The site on this Streptomyces HNH nuclease domain-containing protein poses a problem of mixed chemistry. It is built mostly from loops, where arginines, acidic side chains and exposed backbone lie beside hydrophobic groups. A binder has to cover the greasy parts without burying charges or polar groups that then have no partner.

Target sequence: MARKVKELEGDQCQICGTALRYLNRPYSEAAHIRGLGRPHHGPDELQNLLCLCANCHVLFDGLEIYVAPDGLVRGTRGSREPRPLRRDPRHPMDEAHLGYHRNLCNLNARKPAAD

Starting nanobody: EVQLQESGGGLVQAGGSLRLSCAASGRTSSINSVGWFRQAPGKEREFVAEIDLRRGSTYYADSVKGRFTISRDNAKNTVYLQMNSLKPEDTAVYYCAAKLIGPIDYDYWGQGTQVTVSS

The two are predicted to dock like this:
Amino acid sequence: MARKVKELEGDQCQICGTALRYLNRPYSEAAHIRGLGRPHHGPDELQNLLCLCANCHVLFDGLEIYVAPDGLVRGTRGSREPRPLRRDPRHPMDEAHLGYHRNLCNLNARKPAAD
Amino acid sequence: EVQLQESGGGLVQAGGSLRLSCAASGRTSSINSVGWFRQAPGKEREFVAEIDLRRGSTYYADSVKGRFTISRDNAKNTVYLQMNSLKPEDTAVYYCAAKLIGPIDYDYWGQGTQVTVSS
């Protein structure tokens, strides 16, 4: 599934649009929306994957950005300008997984910033 | 460095049309995408539309889908926002913004152009 999502999205980050090259080849990362295994039990399926650059992958897994129900990517603490989620029409995505991740971001936003 | 300049704003009656322009100058080859945002008094700035300059893909906020069209003229380094069927709710200062390759956030912003839609 990781290879398929990167092929569908053409190795272009679905959040910021960056198309990196590494060793003269396209480079991107397959990010699980709802984490695999315990405690999240996310499925290993295309509907649970994003194609991201390393920077956006770190932020997404770190619960700093999320996909809102209106299809915009927003900062968890409100500090970022919203931007569209880029999505190939052939890339199936499941709102249940996006909502799961968004809820984790909402819970994270209730905590004080790490200092 | 990149400089962005909006133009084409003004006063228009509800149901009317305007076309905004975002002219880019400087190191324009580094621009990955251009977006339009708007801000009404006392409200947060909101996303309107974006065009990916590499692939030509376009994205719209739900509130403007079907009424607004974003496009580009690469020869002029200019991005346009065609605004049709304008409503009083579209009244705002409109900004264009450029995202460079690499960063997640928008790096350069124009100064804004006022759009006022009278009922």
């Amino acid at each position: 599934m990781a290879r398929k999502v990167k092929e569908l999205e053409g190795d272009q980050c679905q959040i910021c649009g960056t198309a990196l090259r590494y060793l003269n080849r396209p480079y991107s990362e397959a990010a699980h929306i709802r984490g695999l295994g315990r405690p999240h039990h996310g499925p290993d399926e295309l509907q649970n994957l994003l194609c991201l650059c390393a920077n956006c992958h770190v932020l997404f897994d770190g619960l700093e950005i999320y996909v809102a129900p209106d299809g915009l990517v927003r900062g968890t603490r409100g500090s970022r300008e919203p931007r569209p989620l880029r999505r190939d029409p052939r890339h199936p995505m499941d709102e249940a997984h996006l909502g799961y991740h968004r809820n984790l971001c909402n819970l994270n936003a209730r905590k004080p910033a790490a200092d | 460095e990149v400089q962005l300049q909006e133009s084409g704003g003004g006063l228009v009656q509800a149901g009317g049309s305007l076309r905004l322009s975002c002219a880019a100058s400087g190191r324009t080859s580094s621009i990955n995408s251009v977006g339009w945002f708007r801000q009404a008094p006392g409200k947060e700035r909101e996303f309107v539309a974006e065009i990916d300059l590499r692939r030509g893909s376009t994205y719209y906020a739900d509130s403007v889908k079907g009424r607004f069209t974003i496009s580009r003229d690469n020869a002029k380094n200019t991005v346009y926002l065609q605004m049709n069927s304008l409503k009083p709710e579209d009244t705002a200062v409109y900004y264009c913004a450029a995202k460079l390759i690499g960063p997640i956030d928008y790096d350069y912003w124009g100064q804004g152009t006022q759009v006022t839609v009278s009922s």

All structures and outcomes here are model predictions, and none has been measured at the bench. Numbering runs sequentially along each chain, not by an antibody scheme. Mutations are always in the nanobody, and target residues are marked as such. Each round modifies the working design, the best so far, and is compared with it.

Round 1 pairs p.Ile101His with p.Ile104Ser and underperforms badly in silico. In CDR3, Ile101 only grazes target Thr18, whereas Ile104 nestles against target Ile15, Cys16, Cys56 and Leu59, its backbone hydrogen-bonding to target Arg83. The variant has no reliable placement, so its contacts cannot be read. Serine probably leaves that hydrophobic patch uncovered, though the histidine may contribute.

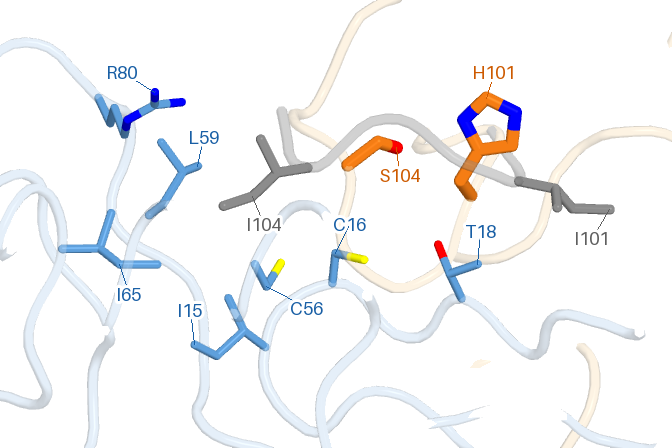
p.Ile104Ser and p.Ile101His overlaid on the earlier pose near target Ile15, Thr18 and Leu59, with old side chains gray, new ones orange and target residues blue. The close-ups each come from a single predicted structure, whose polar contacts are dashed; the discussion ignores those that don't recur across predictions.

In round 2, p.Gly102Leu and p.Tyr106Trp bring a large predicted loss. The backbone of Gly102 hydrogen-bonds to target Thr18, and Tyr106, also in CDR3, leans on target Arg83. Both replacements add bulk, which may crowd the loop, and the binding mode becomes uncertain.

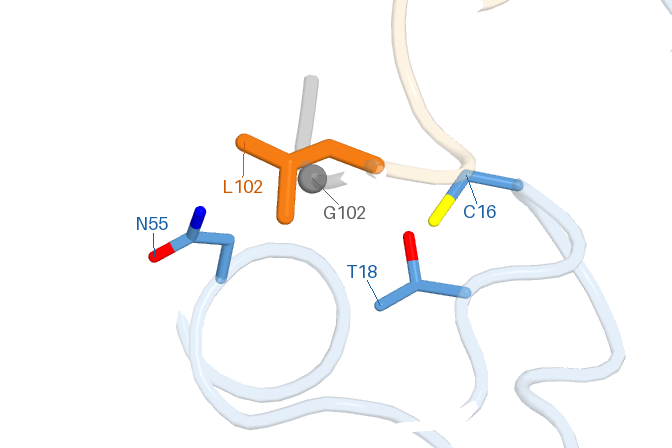
p.Gly102Leu overlaid on the earlier pose beside target Cys16, Thr18 and Asn55.

Round 3 combines p.Ser33Asp with p.Ile104Tyr, and the predicted loss is again large. Ser33 in CDR1 brushes target Arg83 and Arg86, so an acid there looks complementary, yet no dependable complex emerges. Tyrosine may be too large for the patch that Ile104 covers.

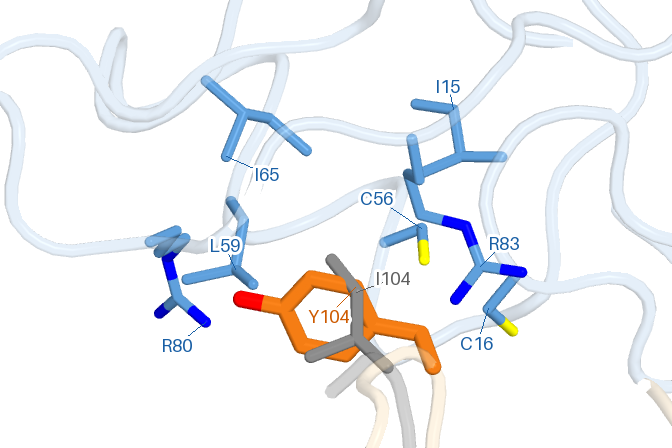
p.Ile104Tyr overlaid on the earlier pose among target Ile15, Cys56 and Leu59.

With p.Tyr59Asp and p.Gly102Asp, round 4 falls far behind in silico. Tyr59 in CDR2 lies against target Pro84 and Arg86, and aspartate offers charge but no comparable flat surface. The glycine beside target Thr18 is replaced too, and either change could explain the unsettled pose.

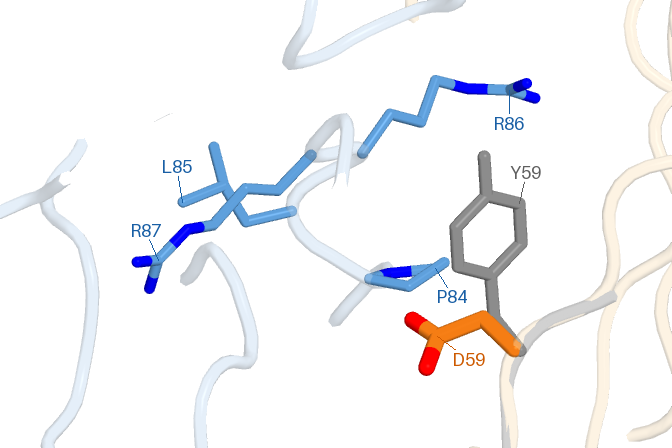
p.Tyr59Asp overlaid on the earlier pose along target Pro84 to Arg87.

Round 5, p.Tyr59Asn with p.Ile101Val, underperforms heavily in silico and gives no trustworthy placement. Valine only trims a side chain that hardly meets the target, so suspicion falls mainly on losing the ring against target Pro84 and Arg86.

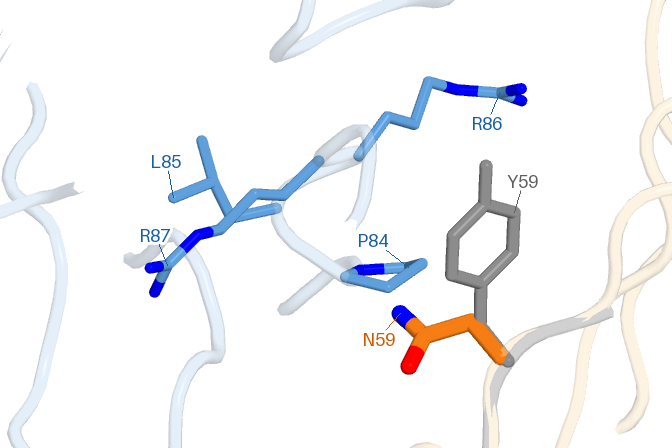
p.Tyr59Asn overlaid on the earlier pose near target Pro84 and Arg86.

Round 6 introduces p.Asp52Pro and p.Tyr59Trp, for a predicted loss. Asp52 in CDR2 hydrogen-bonds to target Gln12 and forms a salt bridge with target Arg86, and proline can do neither. Tryptophan keeps position 59 aromatic, but with the pose unresolved its own effect is unknown.

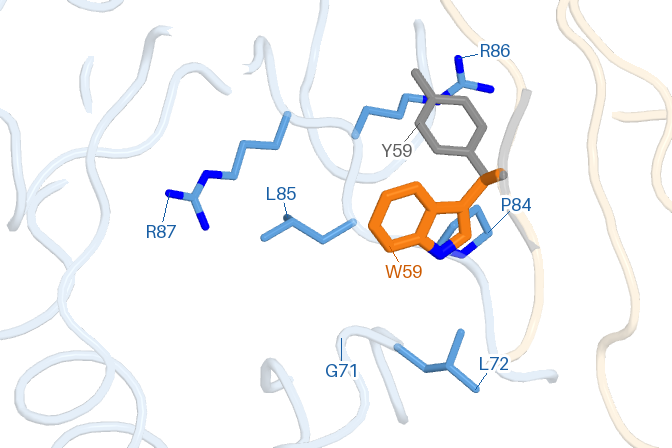
p.Tyr59Trp overlaid on the earlier pose near target Leu72, Pro84 and Arg86.

The mutations of round 7, p.Asp52Tyr and p.Asp105Ser, underperform by a wide margin in silico. They remove the acids that pair with target Arg86 and, from CDR3, target Arg80. Losing this charge complementarity plausibly explains why the nanobody finds no settled position.

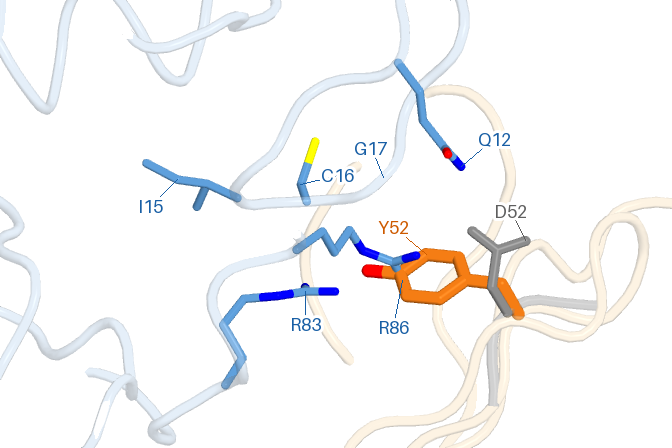
p.Asp52Tyr overlaid on the earlier pose near target Gln12 and Arg86.

For round 8, p.Gly102Thr and p.Tyr106Ile yield a predicted loss and an uncertain complex. Both are β-branched residues, which restrict the backbone. Threonine may disturb the bond to target Thr18, while isoleucine lacks the ring that rests on target Arg83.

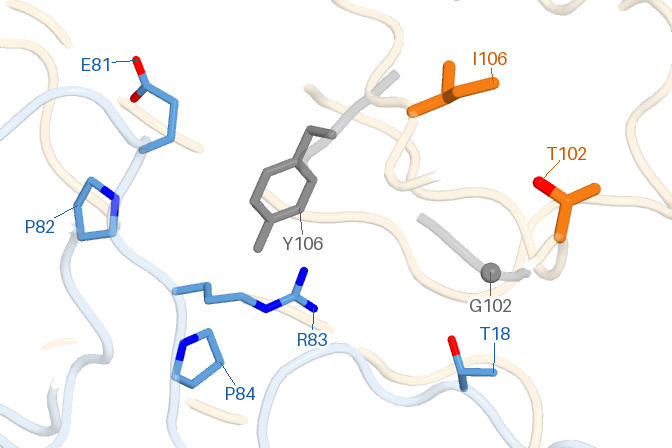
p.Tyr106Ile and p.Gly102Thr overlaid on the earlier pose near target Thr18 and Arg83.

Round 9 tests p.Asp52Leu with p.Tyr59Asp, a steep predicted loss. Target Arg86 loses both its acidic partner and its aromatic neighbour. Moving the negative charge to position 59 apparently does not compensate, and no credible pose results.

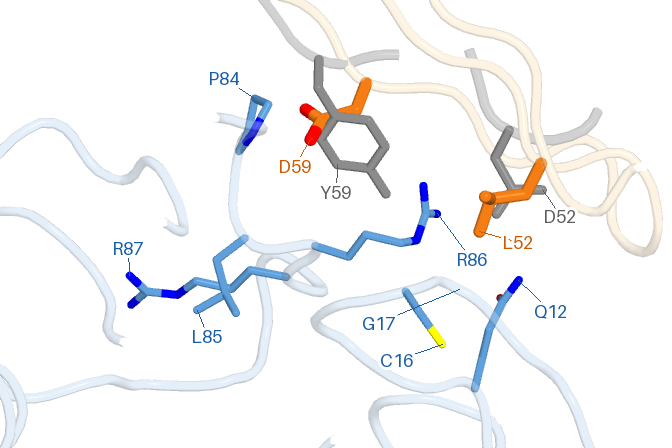
p.Asp52Leu and p.Tyr59Asp near target Gln12, Pro84 and Arg86.

Round 10 makes p.Lys99Asn and p.Leu100Gly in CDR3 and outperforms the working design in silico. Lys99 lay against target Cys16 and Arg83 and hydrogen-bonded to the cysteine's backbone. Asn99 keeps that bond and adds one to target Arg83, perhaps helped by the removal of a positive charge next to the arginine. Leu100 had no lasting contact, and Gly100 just skims target Thr18, so any benefit there may lie in loop shape.

Elsewhere, Ser33 gains a hydrogen bond to target Arg83, and Arg54 meets target Ala19. Arg55 gives up bonds to target Gly10 and Gln12, and Asp52 sits less snugly on target Arg86 while keeping its salt bridge. Both mutations carry forward, with the credit undivided.

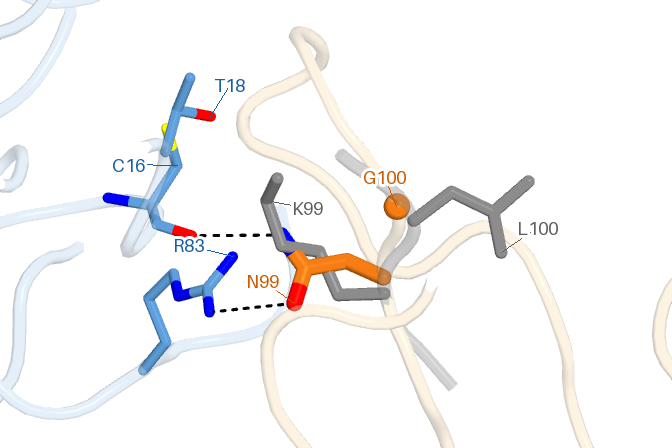
p.Lys99Asn and p.Leu100Gly beside target Cys16, Thr18 and Arg83.

In round 11, p.Gly100Leu with p.Asp105Met produces a large predicted loss and an ill-defined pose. Leucine returns in place of the lightly contacting glycine, but the starting design docked with it. The likelier problem is methionine, which cannot form the salt bridge to target Arg80.

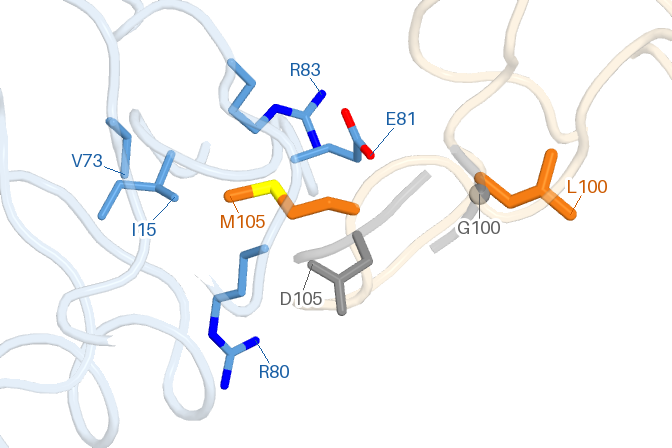
p.Asp105Met and p.Gly100Leu near target Ile15, Arg80 and Arg83.

Round 12 applies p.Ile104Lys and p.Tyr106Trp and underperforms sharply in silico. Ile104 now contacts target Ile15, Cys56, Leu59 and Ile65, while Tyr106 spans target Glu81 and Arg83. The variant cannot be placed reliably. A lysine charge would probably be costly in that nonpolar patch, and tryptophan may add strain.

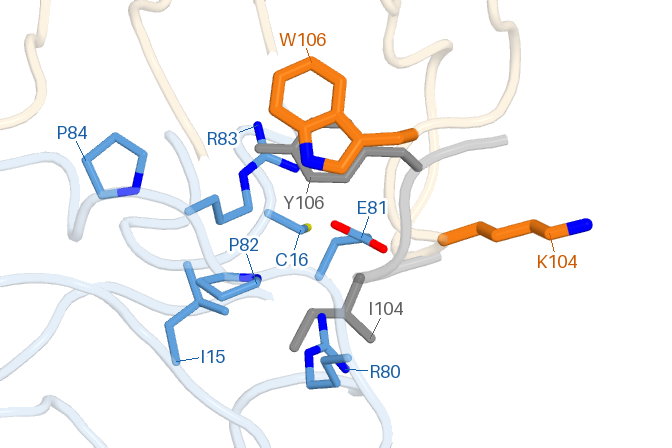
p.Ile104Lys and p.Tyr106Trp near target Ile15, Arg80, Glu81 and Arg83.

Round 13 makes the conservative mutations p.Asp52Asn and p.Ile104Leu, with a large predicted loss. Asparagine could still hydrogen-bond to target Gln12 but has no charge for target Arg86, and leucine presents different branching to the hydrophobic patch. The pose dissolves, suggesting that at least one position is very exacting.

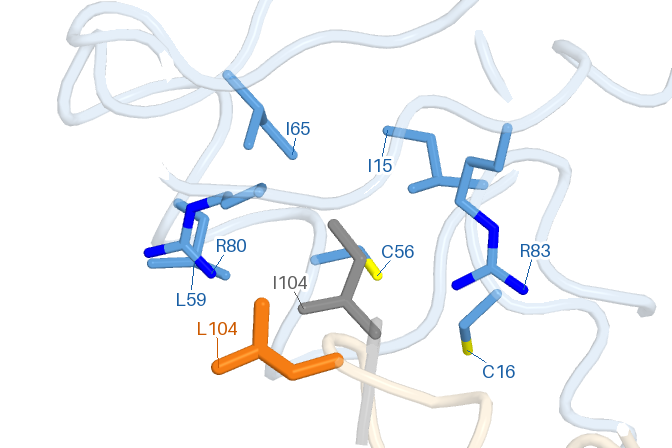
p.Ile104Leu among target Ile15, Cys56, Leu59 and Ile65.

Combining p.Tyr59Arg and p.Ile104Ser, round 14 trails far behind in silico, without a dependable placement. Arginine would put like charge beside target Arg86 where the ring lay, and serine again withdraws hydrophobic bulk from target Ile15 and Leu59.

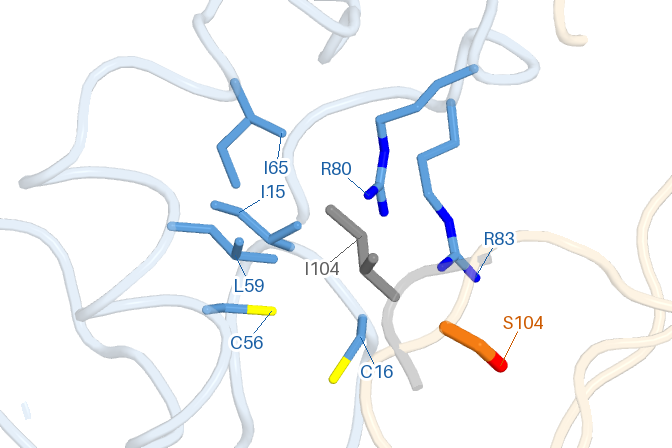
p.Ile104Ser facing target Ile15, Cys56, Leu59 and Ile65.

Round 15 changes CDR2 with p.Glu50Leu and p.Arg54Leu, giving a predicted gain. Glu50 formed salt bridges with target Arg83 and Arg86 and touched target Pro84; Leu50 keeps only the proline contact. Position 54 shifts from target Ala19 to Gln12, and Ser33 and Asn99 lose their hydrogen bonds to target Arg83. The contacts do not explain the gain, although leucine may avoid the cost of stripping water from a glutamate. Both mutations enter the working design.

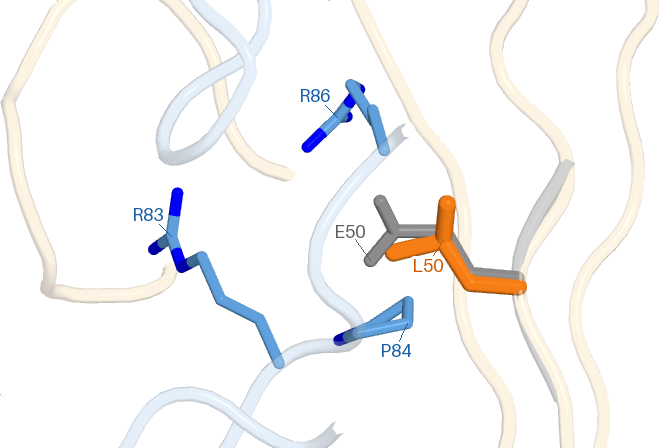
p.Glu50Leu beside target Arg83, Pro84 and Arg86.

Round 16, p.Leu54Arg with p.Ile101Asp, outperforms in silico. Leu54 touched only target Gln12, whereas the restored arginine also reaches target Ala19 and hydrogen-bonds to the backbone of target Gly17. Ile101 had no persistent contact, but Asp101 rests on target Thr18 and bonds to the backbone of target Ala19. Asn32 in CDR1 also closes against target Gly17. Polar side chains appear to suit this exposed backbone, and both are kept, though neither is tested alone.

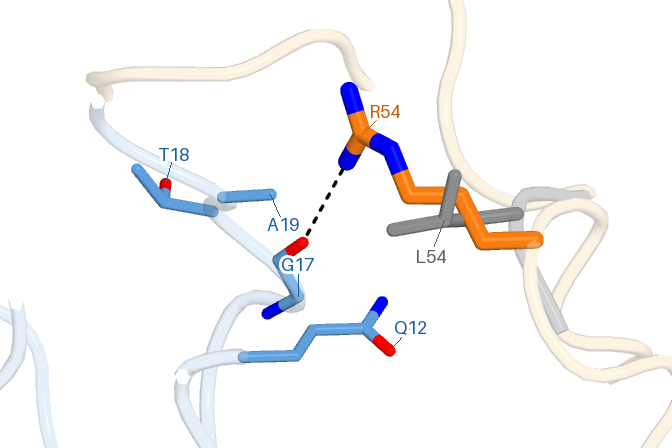
p.Leu54Arg beside target Gln12, Gly17, Thr18 and Ala19.

Round 17 tries p.Asp52Glu and p.Asp101Gln, for a large predicted loss. Glu52 lies along target Arg86 and retains the salt bridge but loses the bond to target Gln12. Gln101 keeps neither contact with target Thr18 or Ala19. Asn32 releases target Gly17 and Ser33 loses a bond to target Arg86, while Ile104 picks up target Arg80. The longer side chains seem to disrupt a network fitted to aspartate's reach.

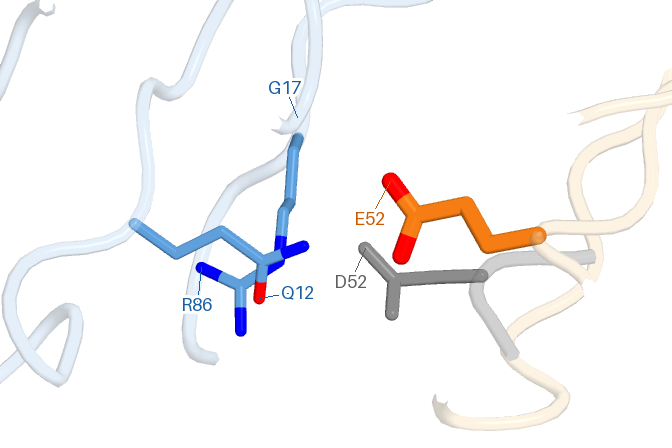
p.Asp52Glu near target Gln12, Gly17 and Arg86.

The best design overall comes from round 16 and carries p.Glu50Leu, p.Lys99Asn, p.Leu100Gly and p.Ile101Asp. It far outperforms the starting nanobody in silico, with a confidently modelled interface.

Final sequence: EVQLQESGGGLVQAGGSLRLSCAASGRTSSINSVGWFRQAPGKEREFVALIDLRRGSTYYADSVKGRFTISRDNAKNTVYLQMNSLKPEDTAVYYCAANGDGPIDYDYWGQGTQVTVSS

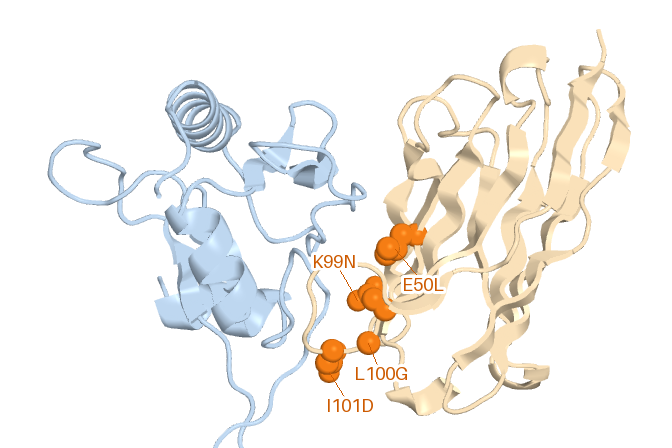
The whole final complex, with the target pale blue, the nanobody pale orange and side chains that differ from the start as orange spheres.

Since mutations always come in pairs, the preferences at single positions are inferences. The predictions favor Ile104 on the hydrophobic patch of target Ile15, Cys56, Leu59 and Ile65. Along the target's arginine-rich loop, they favor Asp52 at Arg86, Asp105 at Arg80, the rings of Tyr59 and Tyr106 against Arg86 and Arg83 respectively, and nonpolar Leu50 at Pro84. The untested framework adds Phe37, Arg45 and Trp109 around target Glu81, and Phe47 against target Leu72 and Pro84.

The target's backbone from Cys16 to Ala19 appears to want hydrogen-bonding partners, supplied by Asn32, Arg54, Asn99 and Asp101, with glycines at nanobody positions 100 and 102 allowing a close approach. The predictions argue against replacing Ile104 or either tyrosine, adding a side chain at 102, neutralizing Asp52 or Asp105, and lengthening Asp52 or Asp101. They also caution against judging a design by its salt bridges alone, since the best one does without those of Glu50.